# Side-chain replacements in a minibinder against a MarR family regulator

## The starting design

The starting design is a helical minibinder of 94 residues, set against a MarR family winged helix-turn-helix transcriptional regulator from Actinoplanes.

Target sequence: MGGNGGRIGLSTALVRAAFLVNGAYAENSREFGISSQQGQLLCCLRAQPFGMGDLSVVLGLAKSTVTGLVNNLERDGLVRREAGFHDSRVVSVALTERGREVADGFYTKTKRQIEQFPASLTAAELETLTSLLARVAQDNNVSAIFMDVDATDA

Starting binder sequence: SKLSEEDQALFDEAEDLIEQLKERREAGELDDEMKRKLRRLYKITKKLFLKRLSNREPFRLRREYYKIEYKLKKAYNKKNGIETDDDANEAYYR

Predicted complex (target, then binder):
């Protein structure tokens, strides 16, 4: 039995699923001329602006890393820092018009690619897989990261 | 999952502040009471956001905060004849 493919354990299955998702991000970020981490940051900003500290938490990245990403994206005209109206110490990061075009394109293509990964699953299997993964995320207090949870639910 | 009693109280306070701020934001005034409410709302939404809850309510509250601040800024600038620069937040909240 050279292949025990049907017998891989949970951790191997999750690592391989993460590899697929990371691969889609890497491939599409290259197409859009951004890094994978920049792509993730832009996707977070599609629904709303975030503070620098907020982005660090959402992305699971050190503050210095987020600062570098934002600096580069701002230099490229894709995001802007906006000072808070009532308190200039409160700074948000927001998409520019060009940044939104890039973020939307990157998001849409990446989402389509990811959604094609389980092509051999029945509708019932897909529903179960989705429910189980959602529960795992909930049990580990993973925030509802906003690739786009409501833009397509009209 | 289930919010603690403390978290639910913070959520309820945030909703109340949002309602009060929405009632006054179009007047374009930023007095000390408005500043206190905005600072309190920011503090609450940050605290709930950092709890990394597995639902979208903390994110929704944070979005409401940014929307209120943007609309207040717009009303304030219009009332006082202040020409606004391009503001990247505008696309989120037109």
């Amino acid at each position: 039995m050279g292949g025990n493919g049907g017998r891989i354990g949970l951790s191997t299955a999750l690592v391989r699923a993460a590899f697929l998702v990371n691969g889609a991000y890497a491939e599409n970020s290259r197409e859009f001329g951004i890094s994978s981490q920049q792509g993730q940051l832009l996707c977070c900003l599609r629904a709303q602006p975030f503070g620098m500290g907020d982005l660090s938490v959402v992305l699971g990245l050190a503050k210095s890393t987020v600062t570098g990403l934002v600096n580069n994206l701002e230099r490229d005209g894709l995001v802007r820092r906006e000072a808070g109206f009532h308190d200039s110490r409160v700074v948000s990061v927001a998409l520019t018009e060009r940044g939104r075009e890039v973020a939307d394109g990157f998001y849409t293509k990446t989402k389509r690619q990811i959604e094609q990964f389980p092509a051999s699953l029945t509708a019932a299997e897909l529903e179960t897989l989705t429910s189980l993964l959602a529960r795992v995320a909930q049990d580990n207090n993973v925030s509802a990261i906003f690739m786009d949870v409501d833009a397509t639910d009209a | 999952s289930k919010l603690s009693e403390e978290d639910q109280a913070l959520f309820d306070e945030a909703e109340d502040l949002i309602e009060q701020l929405k009632e006054r934001r179009e007047a374009g005034e930023l007095d000390d009471e408005m500043k206190r409410k905005l600072r309190r709302l920011y503090k609450i939404t940050k605290k709930l956001f950092l709890k990394r809850l597995s639902n979208r309510e903390p994110f929704r509250l944070r979005r409401e905060y940014y929307k209120i601040e943007y609309k207040l800024k717009k009303a304030y600038n219009k009332k006082n004849g202040i020409e606004t620069d391009d503001d990247a937040n505008e696309a989120y909240y037109r």

Every structure and every effect on binding described here is predicted by computation rather than measured.

The binder engages the target mainly through its second, third and fourth helices. Binder F49 and L50 lie against the patch formed by target F50, D54, V57 and V58, while binder Y65, E69, K73 and Y76 gather around the target loop bearing F85 and H86. On the fourth helix, binder Y92 reaches target L45, P49 and their neighbors. Each step modifies the best design so far and is compared with it.

## Step 1: A88E

A88E leaves predicted binding about the same and is not kept. In the fourth helix, the alanine rests against target E82 and hydrogen-bonds to it through the backbone. The glutamate instead lies against target R80 and T96, forming a salt bridge with the arginine. Binder Y66 meanwhile loses its hydrogen bond to the backbone of target G51, so gains and losses may cancel.

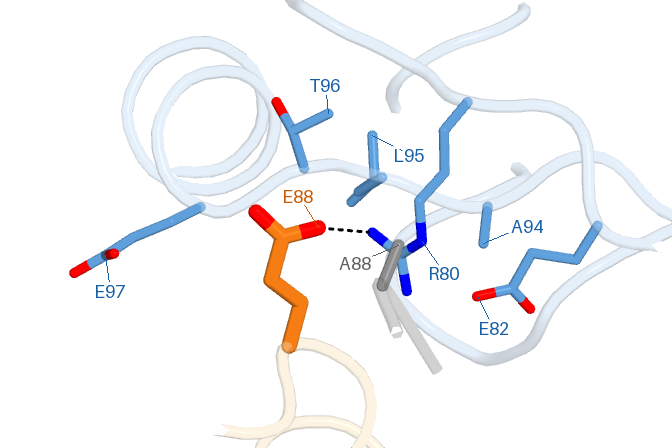
A88E beside target R80, E82 and T96, with the old side chain in gray, the new one in orange and target residues in blue. Each close-up shows one of several predicted models, with close polar atoms joined by dashes; the text counts only contacts that most of the models share.

## Step 2: S54V + D87A + Y92A

S54V + D87A + Y92A is strongly disfavored by the calculation and is discarded. Valine in the loop after the second helix only grazes target Q138, and D87A removes a fourth-helix charge that sat near the like charge of target E82. Y92A gives up hydrogen bonds to the backbone of target L45 and L95, along with broad packing that a methyl group cannot supply, and the binder shifts position. The missing tyrosine is the likeliest cause, although it is not tested alone.

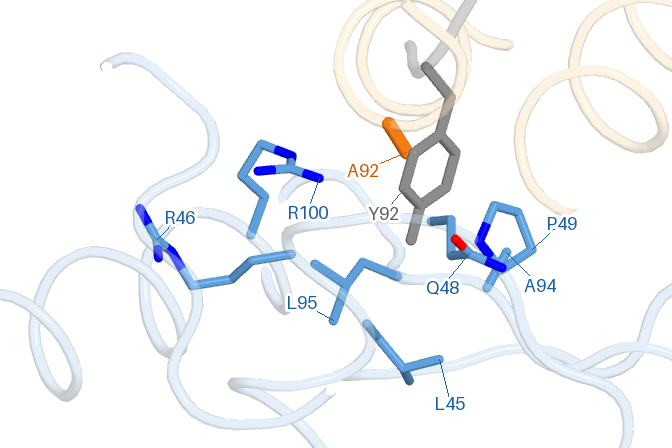
Y92A with target L45, Q48, P49 and L95.

## Step 3: Y65F

The calculation is essentially indifferent to Y65F, and the starting design stands. This third-helix tyrosine both leans on target H86 and hydrogen-bonds to it. Phenylalanine keeps the ring contact without the bond, which suggests that the hydroxyl contributes little.

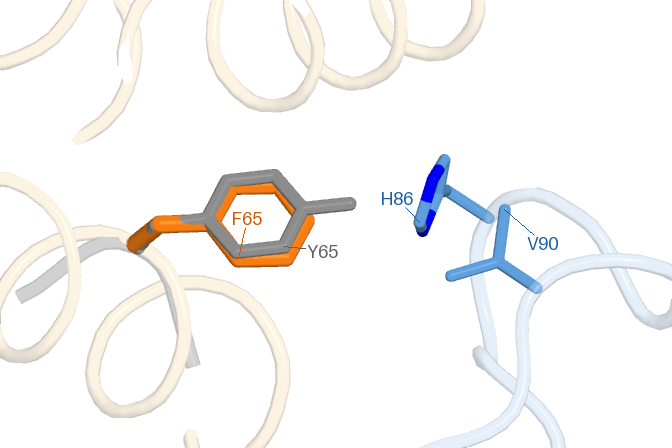
Y65F near target H86 and V90.

## Step 4: R56Q + A88R

R56Q + A88R gives a poorer predicted binder and is set aside. In the third helix, R56Q trades a salt bridge with target D150 for contact with Q138 and a hydrogen bond to S143. The arginine at binder position 88 reaches target R80 and T96, as the glutamate did, but now brings like charges together. Either the repulsion or the lost bridge could account for the result.

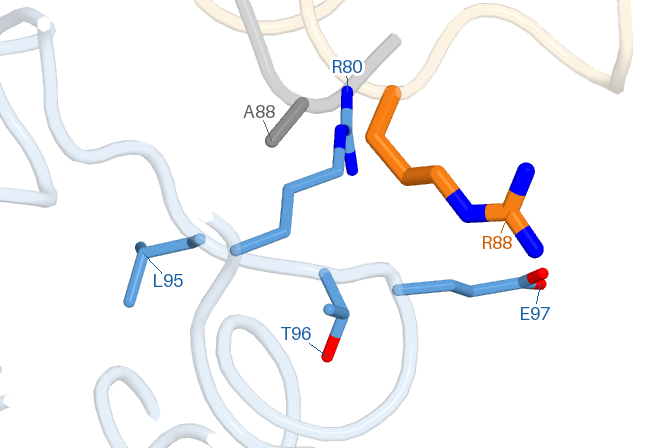
A88R near target R80 and T96, with the old binder superimposed on the new pose.

## Step 5: S54L + R63M + A91Y

A predicted loss follows S54L + R63M + A91Y, so none is retained. The loop leucine touches target N141, whereas the serine touched Q138. In the third helix, methionine preserves contact with target Q48 but cannot reproduce the arginine's hydrogen bond to the backbone of A47. The fourth-helix tyrosine makes fuller contact with target R100. The added hydrophobic surface may not repay the lost polar contacts, which include the backbone bond from binder A88 to target E82.

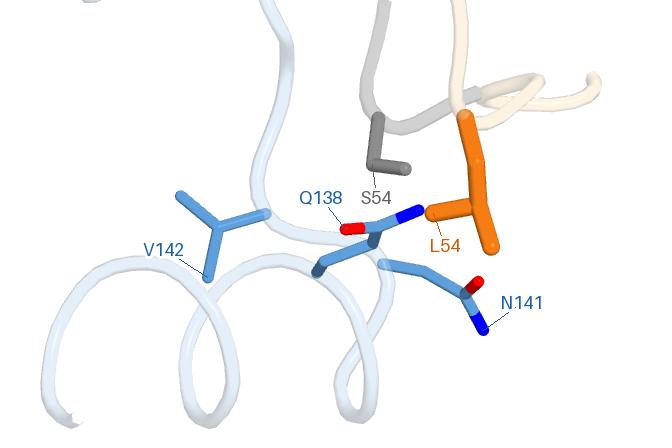
S54L with target Q138, N141 and V142.

## Step 6: K46R + R62F + Y65F

K46R + R62F + Y65F is favored by the calculation and becomes the best design so far. The second-helix lysine had no stable partner, but arginine there lies against target D54 and forms a salt bridge with it. R62F gives up the third helix's bridge to that same aspartate, placing a ring in light contact with target Q48, F50 and D54. Binder F65 stays against target H86.

The aspartate thus changes partners. Since Y65F alone made little difference, the gain plausibly comes from the other replacements, whose shares cannot be separated.

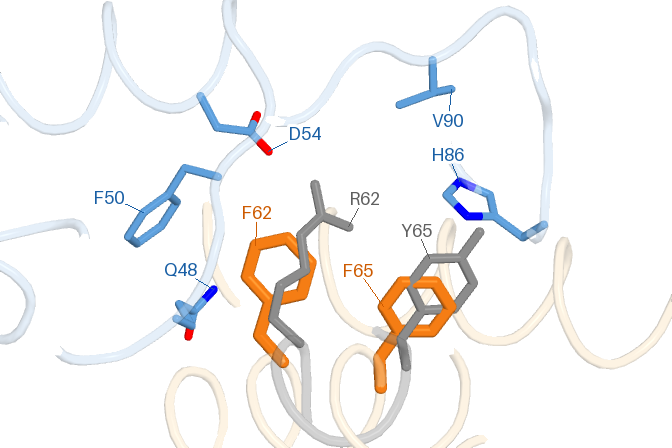
R62F and Y65F with target Q48, F50, D54 and H86.

## Step 7: L38I + R46Y + D86V

With L38I + R46Y + D86V the design is a poorer predicted binder, and the step 6 sequence is retained. Isoleucine in the second helix still touches target H86, although binder R39 and Y42 lose their packing against it. Tyrosine at binder position 46 reaches target D54 but has no charge to pair with it. In the fourth helix, D86V reduces a salt bridge with target R80 to a backbone hydrogen bond. The lost charge pairs are a reasonable explanation.

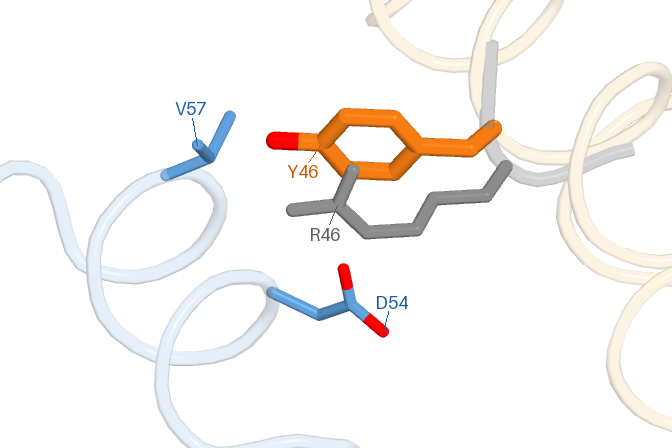
R46Y beside target D54 and V57.

## Step 8: A88E

On the current background, A88E brings a predicted gain and is carried forward. The alanine now rests against target T96 and E97. Glutamate keeps the T96 contact and adds packing and a salt bridge with target R80, while binder M34, K35 and L38 come to touch target F85.

The same bridge formed in step 1 without benefit. One possible difference is that the alanine here has no bond to target E82 to surrender. The value of a replacement can evidently depend on the rest of the design.

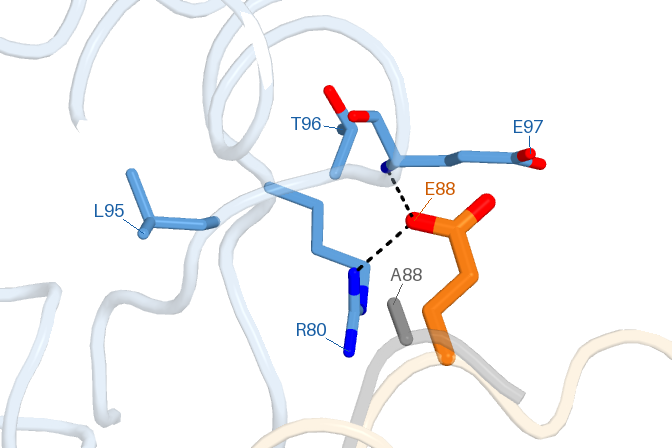
A88E with target R80, T96 and E97.

## Step 9: K2E + L72P + N89P

The calculation shows a large loss for K2E + L72P + N89P, which is dropped. Binder position 2, in the N-terminal loop, has no lasting target contact with either charge. Proline at position 72 touches target F85 more than the leucine did. N89P abandons hydrogen bonds to target R80 and E82 and lies against L95, T96 and R100 instead. Proline cannot donate a backbone hydrogen bond, so placing it in the third and fourth helices probably strains them, in addition to removing the asparagine's bonds.

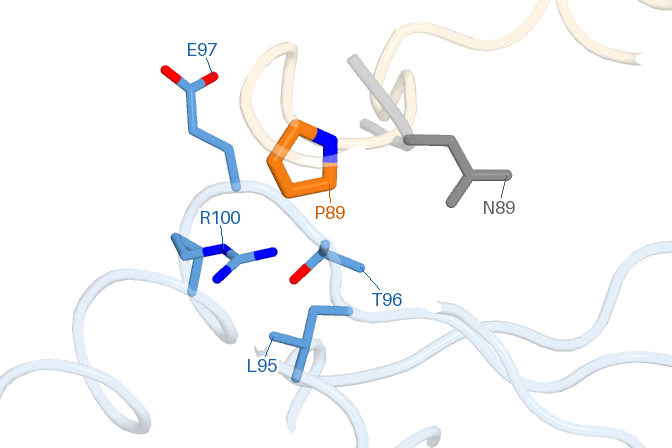
N89P near target L95, T96 and R100, with the old binder superimposed on the new pose.

## Step 10: R52Y + R56E

R52Y + R56E yields a better predicted binder and is adopted. By this stage the loop arginine at binder position 52 has no steady partner, and R56 only brushes target A151 and A154. Their successors make similarly faint contacts, tyrosine with target N141 and glutamate with A144, so direct contacts do not explain the gain. Neighboring binder L53, however, gains a backbone hydrogen bond to target N141 and packs against S143. The effect may therefore be indirect, through better seating of the loop.

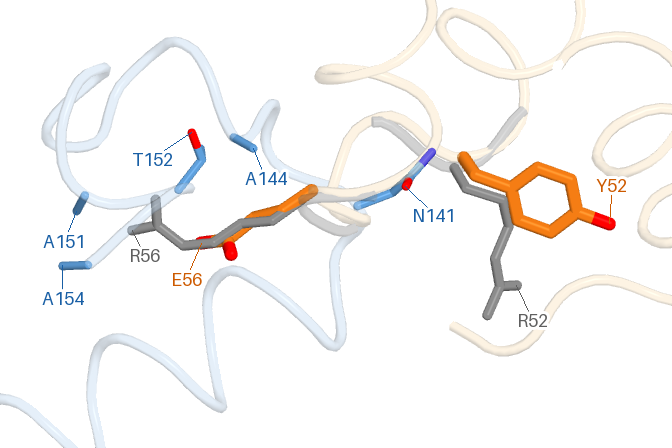
R52Y and R56E with target N141, A144, A151 and A154.

## Step 11: L50F + K51Q + F59I

L50F + K51Q + F59I is disfavored by the calculation and goes no further. At the end of the second helix, L50F extends its contact from target V57 to D54 and V58, while K51Q loses a marginal touch on N141. In the third helix, F59I keeps target A144 and I145 but no longer reaches A47 or V149. Binder R63 and Y66 also lose hydrogen bonds, to target Q48 and S92 respectively. Isoleucine may be too small for its site, though the bulkier residue at position 50 could also disturb the fit.

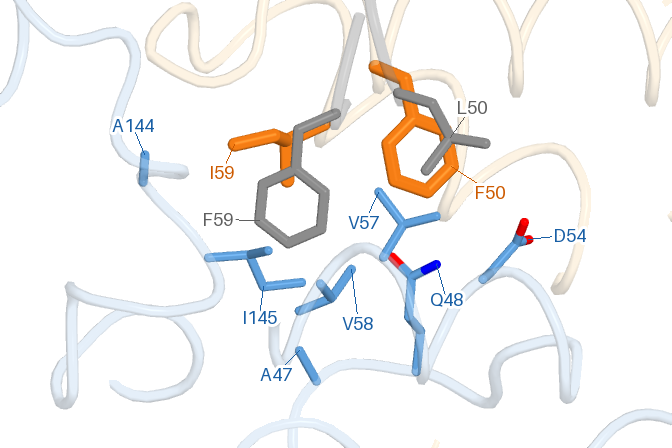
L50F and F59I among target A47, V57, V58, A144 and I145.

## Step 12: L53P + Y92I

L53P + Y92I produces a predicted loss and is not kept. The loop proline preserves the backbone pairing with target A144 but loses the bond to N141 and the contact with S143. Isoleucine at binder position 92 leaves the site around target L45 and P49 for L95, T96 and E97, and the binder is displaced. As in step 2, removal of Y92 coincides with a changed pose, supporting an anchoring role, although the proline may contribute.

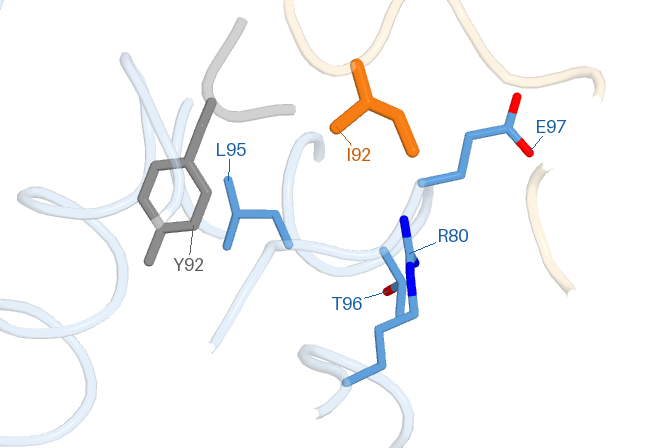
Y92I near target L95, T96 and E97, with the old binder superimposed on the new pose.

## Step 13: N89D

Predicted binding hardly changes with N89D, and the asparagine stays. This fourth-helix amide hydrogen-bonds to both target R80 and E82. Aspartate forms a salt bridge with the former but sits near the like charge of the latter, so attraction and repulsion probably offset each other.

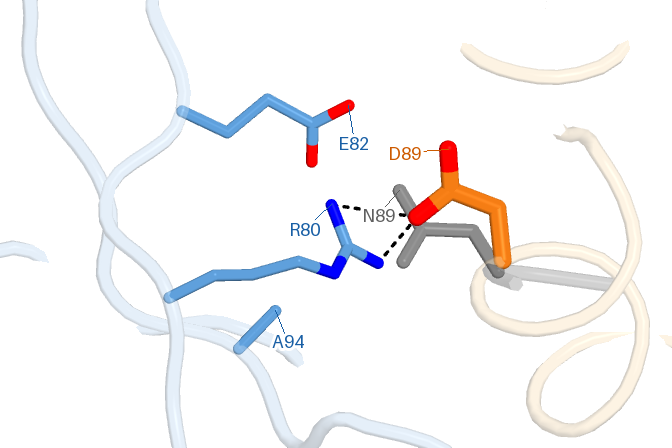
N89D with target R80 and E82.

## Step 14: F49I + F62R + Y66L

F49I + F62R + Y66L makes a poorer predicted binder and is discarded. In the second helix, isoleucine loses target F50 and scarcely reaches V58. In the third, F62R exchanges packing on target F50 for the original salt bridge with D54. Y66L loses a hydrogen bond to target S92 and most of its contact with Q48 and P49. The restored bridge apparently cannot compensate for removing the aromatic rings together.

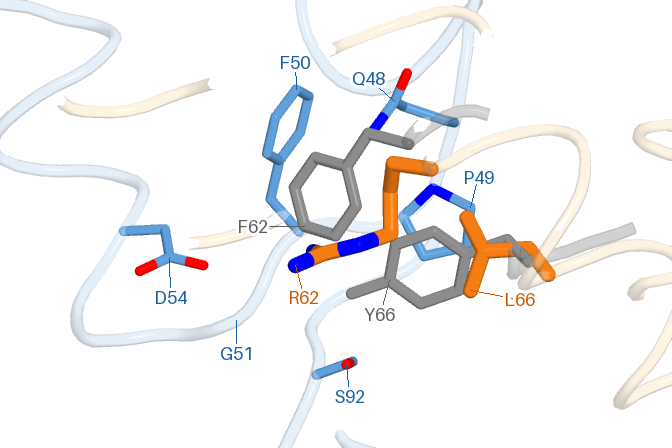
F62R and Y66L with target Q48, P49, F50, D54 and S92.

## Step 15: K35R + K73Q + A91K

K35R + K73Q + A91K is neutral in the calculation and is not adopted. Arginine in the second helix turns faint contact with target F85 and H86 into firmer packing and a hydrogen bond to the F85 backbone. In the third helix, glutamine touches target F85 just as the lysine did. The fourth-helix lysine adds a salt bridge to target E97 while staying against R100. The contacts do not explain why these additions bring no predicted gain.

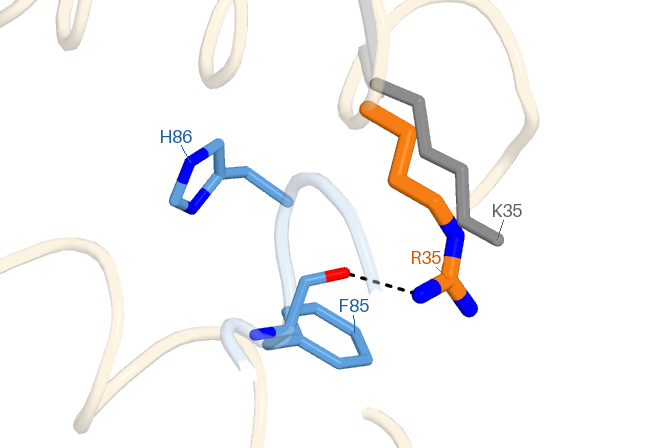
K35R beside target F85 and H86.

## The resulting design

The best design overall is that of step 10, carrying K46R + R52Y + R56E + R62F + Y65F + A88E. It is a far better predicted binder than the starting design, and its interface is modelled with confidence.

Final binder sequence: SKLSEEDQALFDEAEDLIEQLKERREAGELDDEMKRKLRRLYKITRKLFLKYLSNEEPFRLFREFYKIEYKLKKAYNKKNGIETDDDENEAYYR

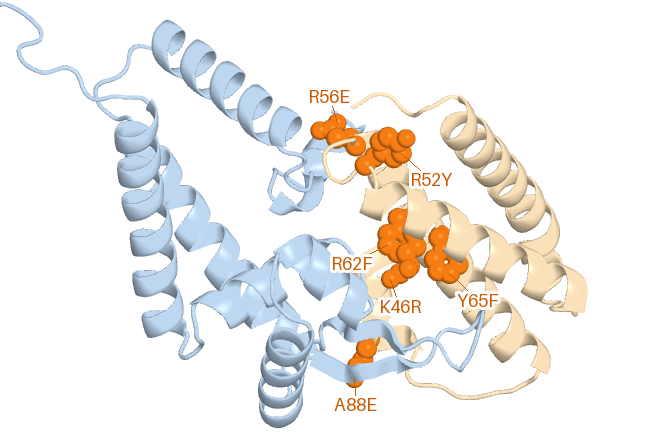
The final complex, with the target in pale blue, the binder in pale orange and side chains that differ from the start as orange spheres.

## What the target wants from a binder

The predictions favor aromatic side chains across the center of the interface: binder F49 and F62 against target F50, F59 against target A47, A144, I145 and V149, and Y66 against target Q48 and P49. Binder Y92 appears to be an anchor, its ring packing broadly and its hydroxyl suited to bonding with the target backbone. These assignments rest on combined replacements and are inferences.

Around this center, the favored designs pair arginine at binder position 46 with target D54, and glutamate at position 88 with target R80. Asparagine at position 89 suits the mixed charges of target R80 and E82, and aspartate does about as well. Binder L53 holds the loop against target N141 to A144. At the target's F85 and H86 loop, binder E69 supplies hydrogen bonds throughout, and position 65 accepts either tyrosine or phenylalanine.

The calculation disfavors designs that shrink the central aromatics, introduce proline into the helices or at position 53, or set arginine at position 88 beside target R80. An added salt bridge does not guarantee a predicted gain, and is best judged together with its neighboring charges and the contacts it displaces.